Client: The target is the acyl-ACP thioesterase N-terminal hotdog domain-containing protein from Flavobacteriaceae, and its sequence (possibly one domain of it) is MHKKIFSFQLTITKDVIDVLNHVNNVYYLQWVQNAAQKHWDLLSTSDLNNKYVWIVLRHEIDYLYAVKLNDEITINTWIENIYGVKSERIVEIKKGNKLVAKAKTTWCLLDKKTMKPIRIPSEIIKLFKAV
The starting binder, a minibinder of 82 residues, is MSDFQEKILEAVEELQRIFKEAFGNATLKRMTVEVSIDEDEATITLYFQVKNGKVKATFTFNLDDFDKKEFIRYFLHIRELR

Predicted complex (target, then binder):
Amino acid sequence: MHKKIFSFQLTITKDVIDVLNHVNNVYYLQWVQNAAQKHWDLLSTSDLNNKYVWIVLRHEIDYLYAVKLNDEITINTWIENIYGVKSERIVEIKKGNKLVAKAKTTWCLLDKKTMKPIRIPSEIIKLFKAV
Amino acid sequence: MSDFQEKILEAVEELQRIFKEAFGNATLKRMTVEVSIDEDEATITLYFQVKNGKVKATFTFNLDDFDKKEFIRYFLHIRELR
Repeated sequence: MHKKIFSFQLTITKDVIDVLNHVNNVYYLQWVQNAAQKHWDLLSTSDLNNKYVWIVLRHEIDYLYAVKLNDEITINTWIENIYGVKSERIVEIKKGNKLVAKAKTTWCLLDKKTMKPIRIPSEIIKLFKAV
Repeated sequence: MSDFQEKILEAVEELQRIFKEAFGNATLKRMTVEVSIDEDEATITLYFQVKNGKVKATFTFNLDDFDKKEFIRYFLHIRELR
């Protein structure tokens, strides 16, 4: 799948720092979920959001290096695979060129009226493709 | 599904807090979250590096009945990674 990368930056502030002056790891998960939401918000429409909702089936997060107060991080995300009712999203969190955390999230598309899994329609697949 | 996502975040936060209080110098290396849509359950697994080894903590809870107080009763069991 030809990936379309969505990216944004943030600066580490005091509100996410624990008593050891490291980022509380819960915020990495929050950033992973926010990255997916921001990317979907960019691509989606009110019509799609009236028909469908995404739920998480699985997160897998590897924590590679600590990040500190005032560090600037870049969050990169893309859909790696789409199959049936599922999509697999990658999130990479970097400080400069250093990969500090990496996540794989499996999302499932639900029909909003029935709340049951539904095959990802081609119109959604096209939104995630670069071409 | 912000309600599922928020409940997962709350569960992860509480598990990390409890685990770090129990083991002090633990470093979280990996986390997995698995959700069973059919059973409306989530399973969180935290993998920590501690001074002389590795600790895996696994917790399963119902997403509709999530109760932060129930996590106080769970102590981590030392388990080998498979």

Consultant: Structures and binding effects here are all computed from models, and no experiment has yet tested them.

Client: Trial 1 makes four substitutions in the parent: I8L, L9F, L28Y and R30Q. On the binder's first helix, I8 only grazes the target's L29, while L9 packs against L29 and Q30. On its first strand, L28 rests on target N25 and Y63, and R30 forms salt bridges with E60 and D62. Would these changes make the binder hold the target more firmly?

Consultant: No, it is predicted to hold far less firmly, so the parent stays. The model gives no dependable placement for this variant, so its new contacts can't be read. Size may matter, since F9 and Y28 are bulkier than the leucines they replace, but four changes came together and none can be singled out.

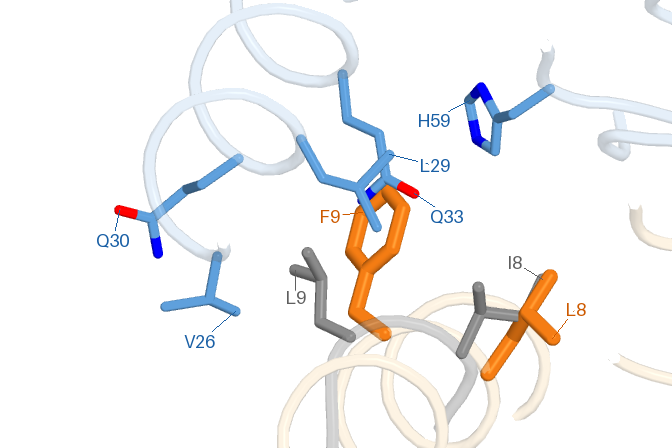
Close-up of L9F and I8L, with the variant laid onto the earlier design's pose: old side chains in gray, new ones in orange, and target residues V26, L29, Q30, Q33 and H59 in blue. Only one of the repeated predictions is pictured each time, with dashes for its possible hydrogen bonds; the text goes by what most predictions agree on, which may be fewer bonds.

Client: Trial 2 pairs Q5L with V12M, both on helix 1. Q5 lies against the target's Q33, and V12 has only a slight touch on L29. Does this variant outperform the parent?

Consultant: Yes, it is predicted to outperform it, and both substitutions carry forward into a new parent. L5 now packs against target L29 as well as Q33, and M12 reaches N25 and V26. A likely reason is that greasy side chains suit L29 and V26 better than a polar or shorter one, though the two changes can't be credited separately.

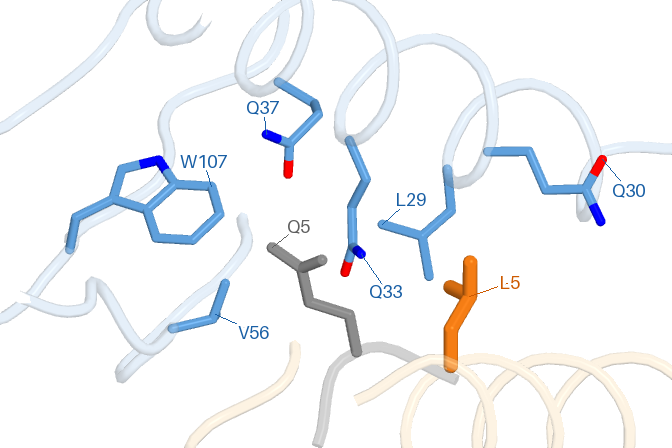
Close-up of Q5L, with target residues L29, Q30, Q33, Q37, V56 and W107.

Client: Trial 3 substitutes I8A and L28E. I8 still makes only marginal contact with target L29, and L28 on strand 1 packs against N25 and Y63. What is the consequence for binding?

Consultant: Strongly reduced binding, by prediction, and the parent is kept. Again the variant has no trustworthy pose. E28 would put a charge where a greasy leucine sat against the ring of Y63, which may be part of the cost, but I8A also removes bulk and the trial can't separate them.

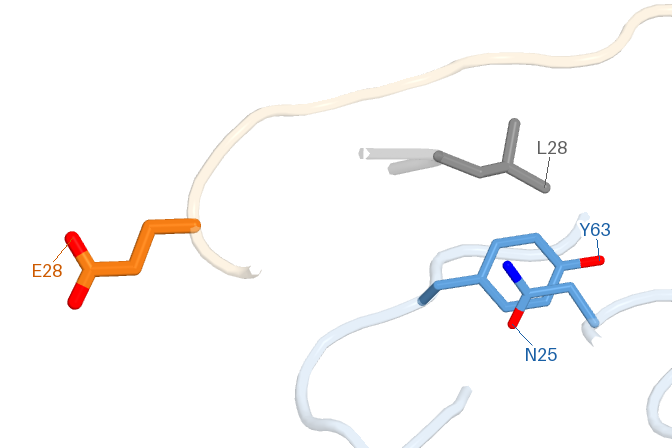
Close-up of L28E, with the variant laid onto the earlier design's pose and target residues N25 and Y63.

Client: Trial 4 brings K29A and V33K, both on strand 1. K29 meets the target through a backbone-to-backbone hydrogen bond with Y63. V33 has the same kind of bond with H59 and also packs against it. Does the variant bind more tightly than the parent?

Consultant: No, far less tightly in the predictions, so neither change is kept. No reliable pose emerges to show what replaced those contacts. One possible reason is that K33 swaps a compact, greasy side chain for a long, charged one beside H59, but K29A may share the blame.

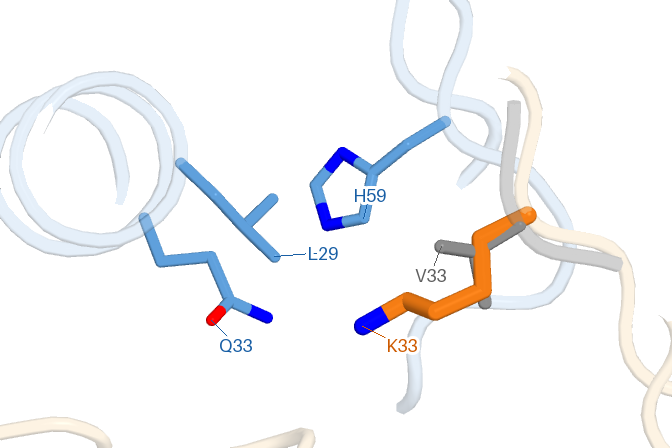
Close-up of V33K, with target residues L29, Q33 and H59.

Client: Trial 5 combines E14V and I37P. E14, on helix 1, has no lasting contact with the target, while I37, in a loop, packs against I55 and L57. Would the binder hold on more firmly with these?

Consultant: Yes, more firmly, according to the models, and both substitutions join the parent. The contacts don't explain it: V14 still has no lasting contact, and P37 is seen packing only against target L57, which is less than I37 had.

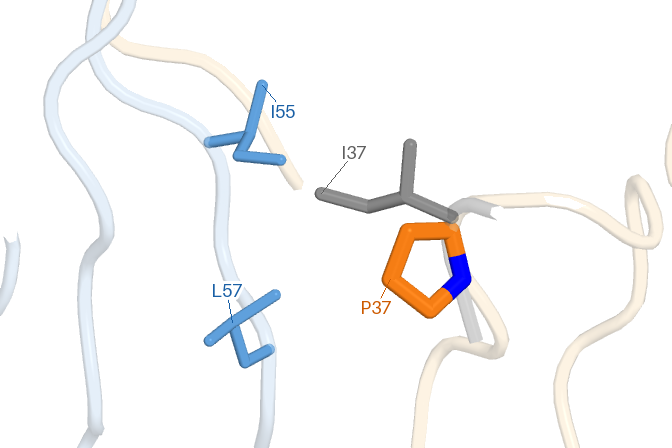
Close-up of I37P, with target residues I55 and L57.

Client: Trial 6 tries V33R with L76A. V33 keeps its backbone bond to H59 and its packing there. L76, on the binder's second helix, packs against the target's I55. Does this variant outperform the parent?

Consultant: No, it is expected to underperform badly, and the parent stands. The variant can't be placed with any confidence. Alanine is much smaller than leucine and would leave less to cover I55, which may contribute. So may R33, the second charged residue at position 33 to appear in a failing pair.

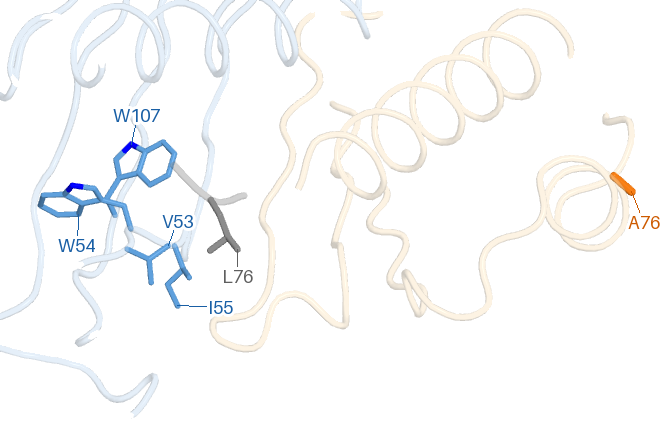
Close-up of L76A, with the variant laid onto the earlier design's pose and target residues V53, W54, I55 and W107.

Client: Trial 7 makes L9M and V35I. In the current parent, L9 packs against target N24 and V26. V35, on strand 1, packs against V56 and L57 and shares a backbone-to-backbone hydrogen bond with L57. What happens to binding?

Consultant: Enhanced binding is predicted, and both substitutions are carried forward. M9 packs against V26, Y27 and Q30, while I35 keeps all of V35's contacts. The binder also shifts on the target, bringing its M1 against A36, Q37 and W107. The extra greasy contact around M9 and M1 may explain the gain, although V35I can't be ruled out as a contributor.

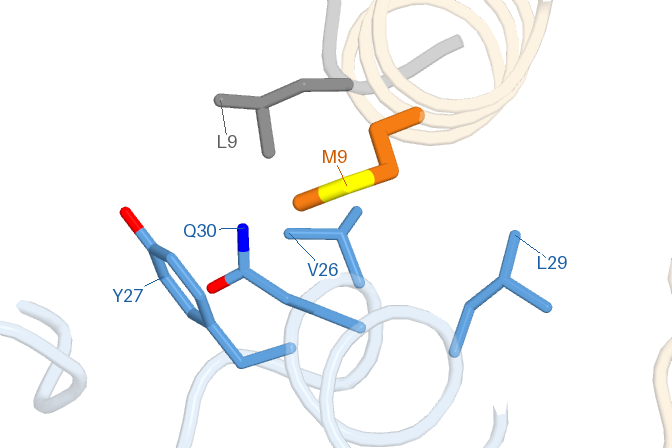
Close-up of L9M, with the old binder laid onto the new pose and target residues V26, Y27, L29 and Q30.

Client: Trial 8 substitutes M9F and V33Q. M9 covers V26, Y27 and Q30 on the target, and V33 is bonded through its backbone to H59 and packed against it. Does this bind more tightly than the parent?

Consultant: No, the prediction is far less tightly, and the parent is unchanged. Q33 retains both of V33's contacts, but F9 packs against N24 and V26 instead of M9's three partners. The pose moves too: M1 leaves A36 and Q37, and the binder's Q16 loses a hydrogen bond to N24. The lost contacts may account for the drop, though which substitution causes them is unclear.

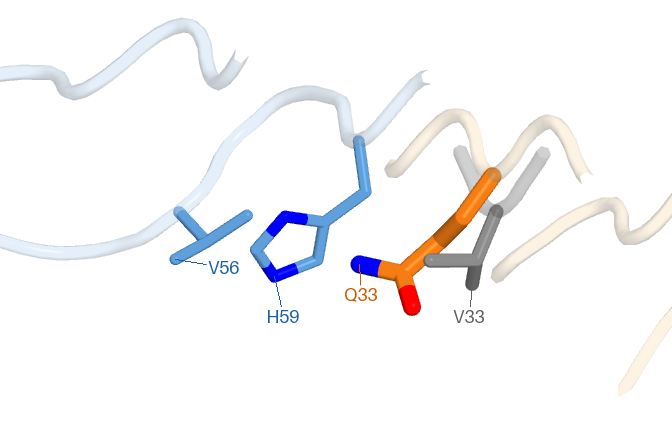
Close-up of V33Q, with target residues V56 and H59.

Client: Trial 9 has four substitutions: Q16E, M31A, T32I and V55Y. Q16 on helix 1 hydrogen-bonds to target N24. On strand 1, M31 packs against L29, I61 and Y63 and has a backbone-to-backbone bond with I61, and T32 packs against E60. V55, on strand 3, has no lasting contact. Would the binder hold more firmly?

Consultant: Yes, more firmly, by prediction, and all four become part of the parent. E16 now hydrogen-bonds to target N25 and packs against it. A31 keeps the backbone bond to I61 but packs only against Y63, I32 still covers E60, and Y55 touches nothing lasting. The binder's R30 gains packing on D62 and no longer sits close to the target's R58. Easing that clash of like charges may help, but the four changes can't be untangled.

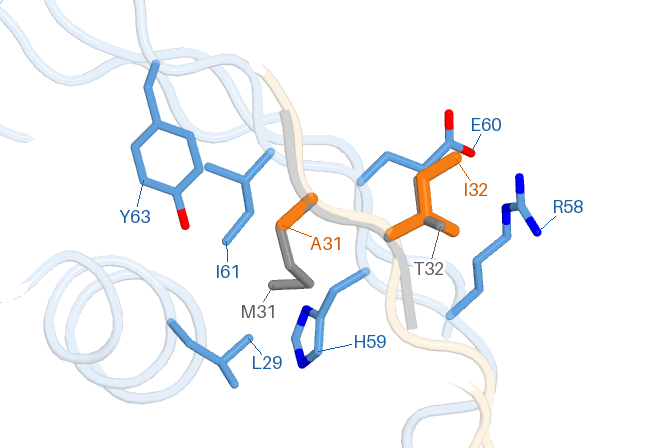
Close-up of M31A and T32I, with target residues L29, R58, H59, E60, I61 and Y63.

Client: Trial 10 returns to helix 1 with M9Y and M12Q. M9 packs against V26, Y27 and Q30, and M12 against N25 and V26. Does the variant outperform the parent?

Consultant: No, it is predicted to underperform by a wide margin, so both methionines stay. Y9 packs against target L29 and Q30, giving up V26 and Y27. Q12 still packs against V26 and adds a hydrogen bond to Y63. That new bond evidently doesn't compensate in the model, perhaps because polar side chains replace greasy ones here.

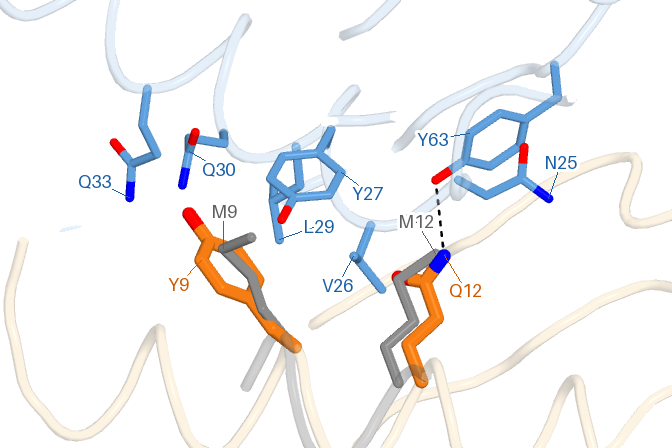
Close-up of M9Y and M12Q, with target residues N25, V26, Y27, L29, Q30, Q33 and Y63.

Client: Trial 11 changes L5A, M9D, E13D and I35K. L5 packs against target L29 and Q33, M9 against V26, Y27 and Q30, and E13 hydrogen-bonds to N24. I35 packs against V56 and L57 and has its backbone bond with L57. What is the effect on binding?

Consultant: Greatly reduced binding, by prediction, and the parent remains. A5 and D13 scarcely reach Q33 and N24. D9 keeps V26 and Q30, with a hydrogen bond to Q30, while K35 is left with only the backbone bond. M12 also loses N25 and V26. A few contacts appear elsewhere, such as the binder's F4 on V56, but they don't offset the losses. The likeliest reason is the loss of greasy surface, shared among several positions.

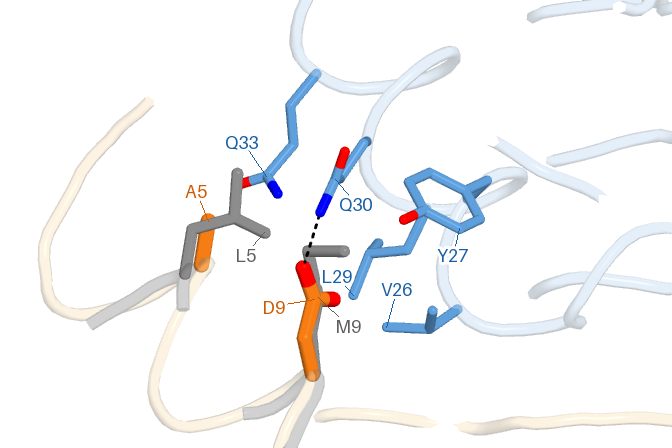
Close-up of M9D and L5A, with target residues V26, Y27, L29, Q30 and Q33.

Client: Trial 12 makes M12V, E16R, L28F and K29M. M12 packs against N25 and V26, E16 hydrogen-bonds to N25 and packs on it, L28 rests on N25 and Y63, and K29 has its backbone bond with Y63. Does this bind more tightly than the parent?

Consultant: No, less tightly, the models suggest, and the parent is retained. V12 keeps only V26, and F28 keeps only N25. R16 gains a salt bridge with the target's D18 and a hydrogen bond to N24, while M29 preserves the backbone bond. The new charge pairing may simply not repay the contacts lost at 12 and 28, but the trial doesn't isolate any one change.

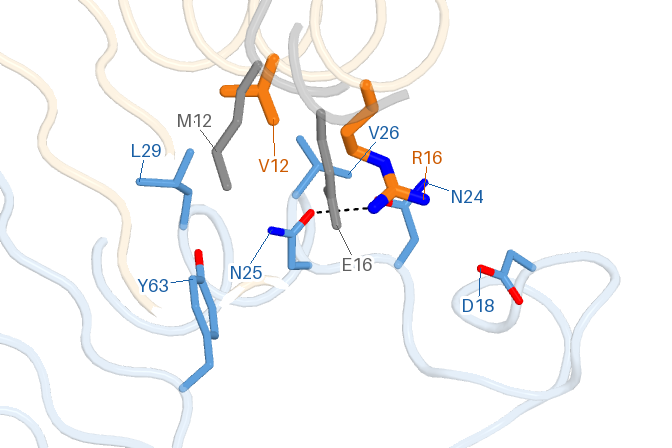
Close-up of M12V and E16R, with target residues D18, N24, N25, V26, L29 and Y63.

Client: Trial 13 substitutes M1Q, M9Y, E13L and K29R. M1, in the loop at the start of the chain, packs against target W107. M9 covers V26, Y27 and Q30, E13 hydrogen-bonds to N24, and K29 bonds to Y63 through its backbone. Would the binder hold more firmly?

Consultant: No, less firmly, by prediction, and nothing carries over. Q1 moves to I55 and V56, with a hydrogen bond to the backbone of V56. Y9 packs against V26, L29 and Q30, L13 packs against V26, and R29 keeps the backbone bond. Losing the greasy M1 from aromatic W107 may hurt, but any of the four could be responsible.

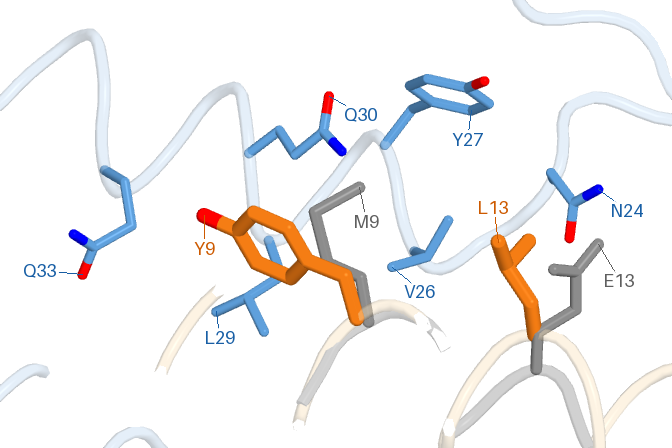
Close-up of M9Y and E13L, with target residues N24, V26, Y27, L29, Q30 and Q33.

Client: Trial 14 pairs E16L with R30Y. E16 hydrogen-bonds to N25 and packs on it, and R30 makes salt bridges with E60 and D62 and packs on D62. Does the variant outperform the parent?

Consultant: No, the two are predicted to perform about alike, so the parent is kept. L16 has only light contact with N24, N25 and V26. Y30 hydrogen-bonds to E60 and packs against E60, I61 and D62. Those contacts may make up for the lost charge pairing.

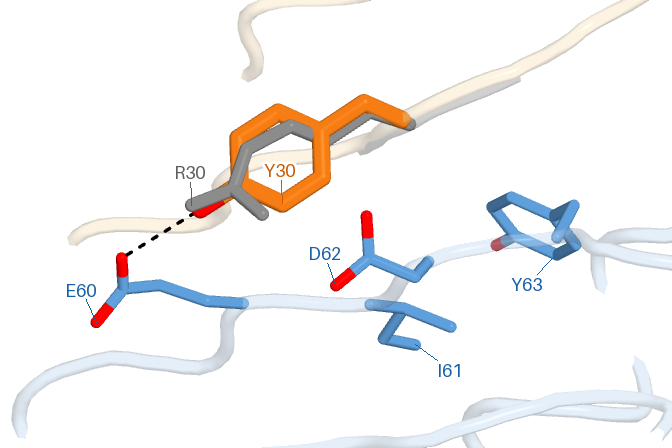
Close-up of R30Y, with target residues E60, I61, D62 and Y63.

Client: Trial 15 brings M1A, M12R, R30Y and A31L. M1 packs against W107, M12 against N25 and V26, and R30 pairs with E60 and D62. A31 packs on Y63 and has the backbone bond with I61. What does this do to binding?

Consultant: Sharply reduced binding is predicted, and the parent stays. The variant has no pose worth reading. R30Y appeared in trial 14 without a net loss, so it is an unlikely sole cause. R12, which puts a charge where a greasy methionine met V26, is one candidate among the other three.

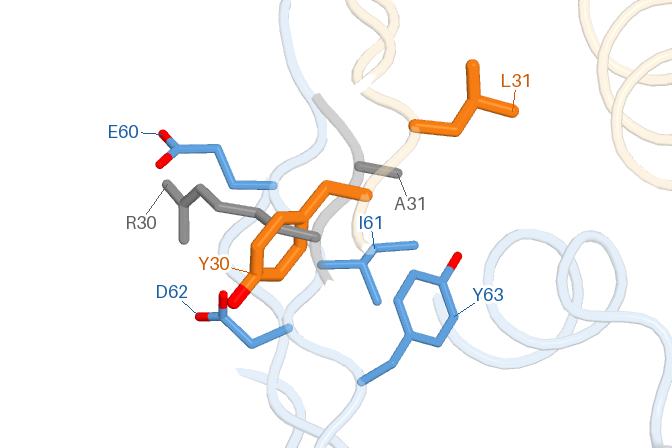
Close-up of R30Y and A31L, with the variant laid onto the earlier design's pose and target residues E60, I61, D62 and Y63.

Client: Trial 16 makes K29E and A31S. K29 meets Y63 through its backbone, and A31 bonds to I61 through its backbone while packing on Y63. Does this variant bind more tightly than the parent?

Consultant: No, about as tightly, by prediction, so the parent is unchanged. E29 and S31 both keep their backbone bonds, and S31 adds a hydrogen bond to Y63, while R30 loses its packing on D62. Position 29 contributes through its backbone, which may be why reversing its side chain's charge costs little.

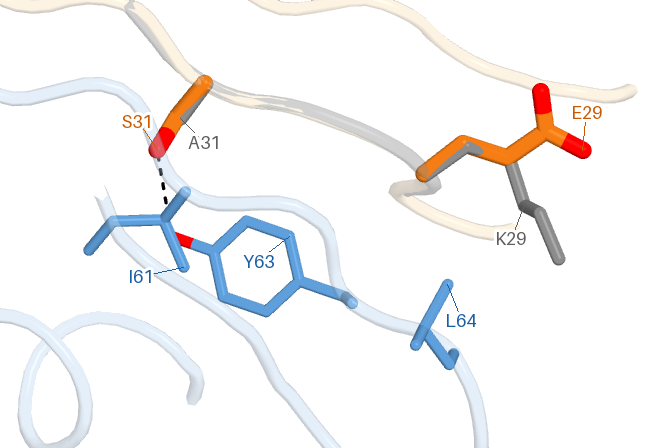
Close-up of A31S and K29E, with target residues I61, Y63 and L64.

Client: Which design finishes as the best, and what is its sequence?

Consultant: The variant from trial 9, predicted to bind far better than the starting design. It carries Q5L, L9M, V12M, E14V, Q16E, M31A, T32I, V35I, I37P and V55Y, and its sequence is MSDFLEKIMEAMEVLERIFKEAFGNATLKRAIVEISPDEDEATITLYFQVKNGKYKATFTFNLDDFDKKEFIRYFLHIRELR

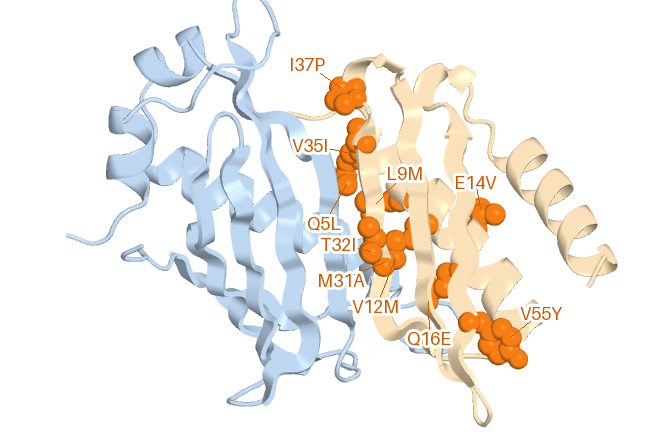
The whole final complex, with the target in pale blue, the binder in pale orange, and the side chains that differ from the start as orange spheres.

Client: So what does this target want from a binder?

Consultant: The predictions favor two surfaces working together. On helix 1, they favor greasy, flexible side chains against target N25 to Q33: leucine at 5, methionine at 9 and 12. Every later replacement of those methionines, whether aromatic, polar, charged or shorter, falls in a losing trial, though always alongside other changes. M1 against W107 also looks worth keeping, with the same doubt.

On strand 1, the backbone bonds to Y63, I61, H59 and L57 form the frame. Leucine at 28, valine at 33 and isoleucine at 35 look like the safest side chains, since polar or charged replacements there appear only in losing combinations, as do the aromatics tried at 28. Position 31 accepts alanine or serine. Position 29 tolerates a change of charge in one pairing, and its other substitutions lost only in company.

Charge belongs where the target offers a partner. E34, never varied, forms a salt bridge with R58, and R30 pairs with E60 and D62, though tyrosine at 30 seems to serve about as well. The main things to avoid are charges within the greasy patches and trimming the side chains that fill them, including L76 over I55.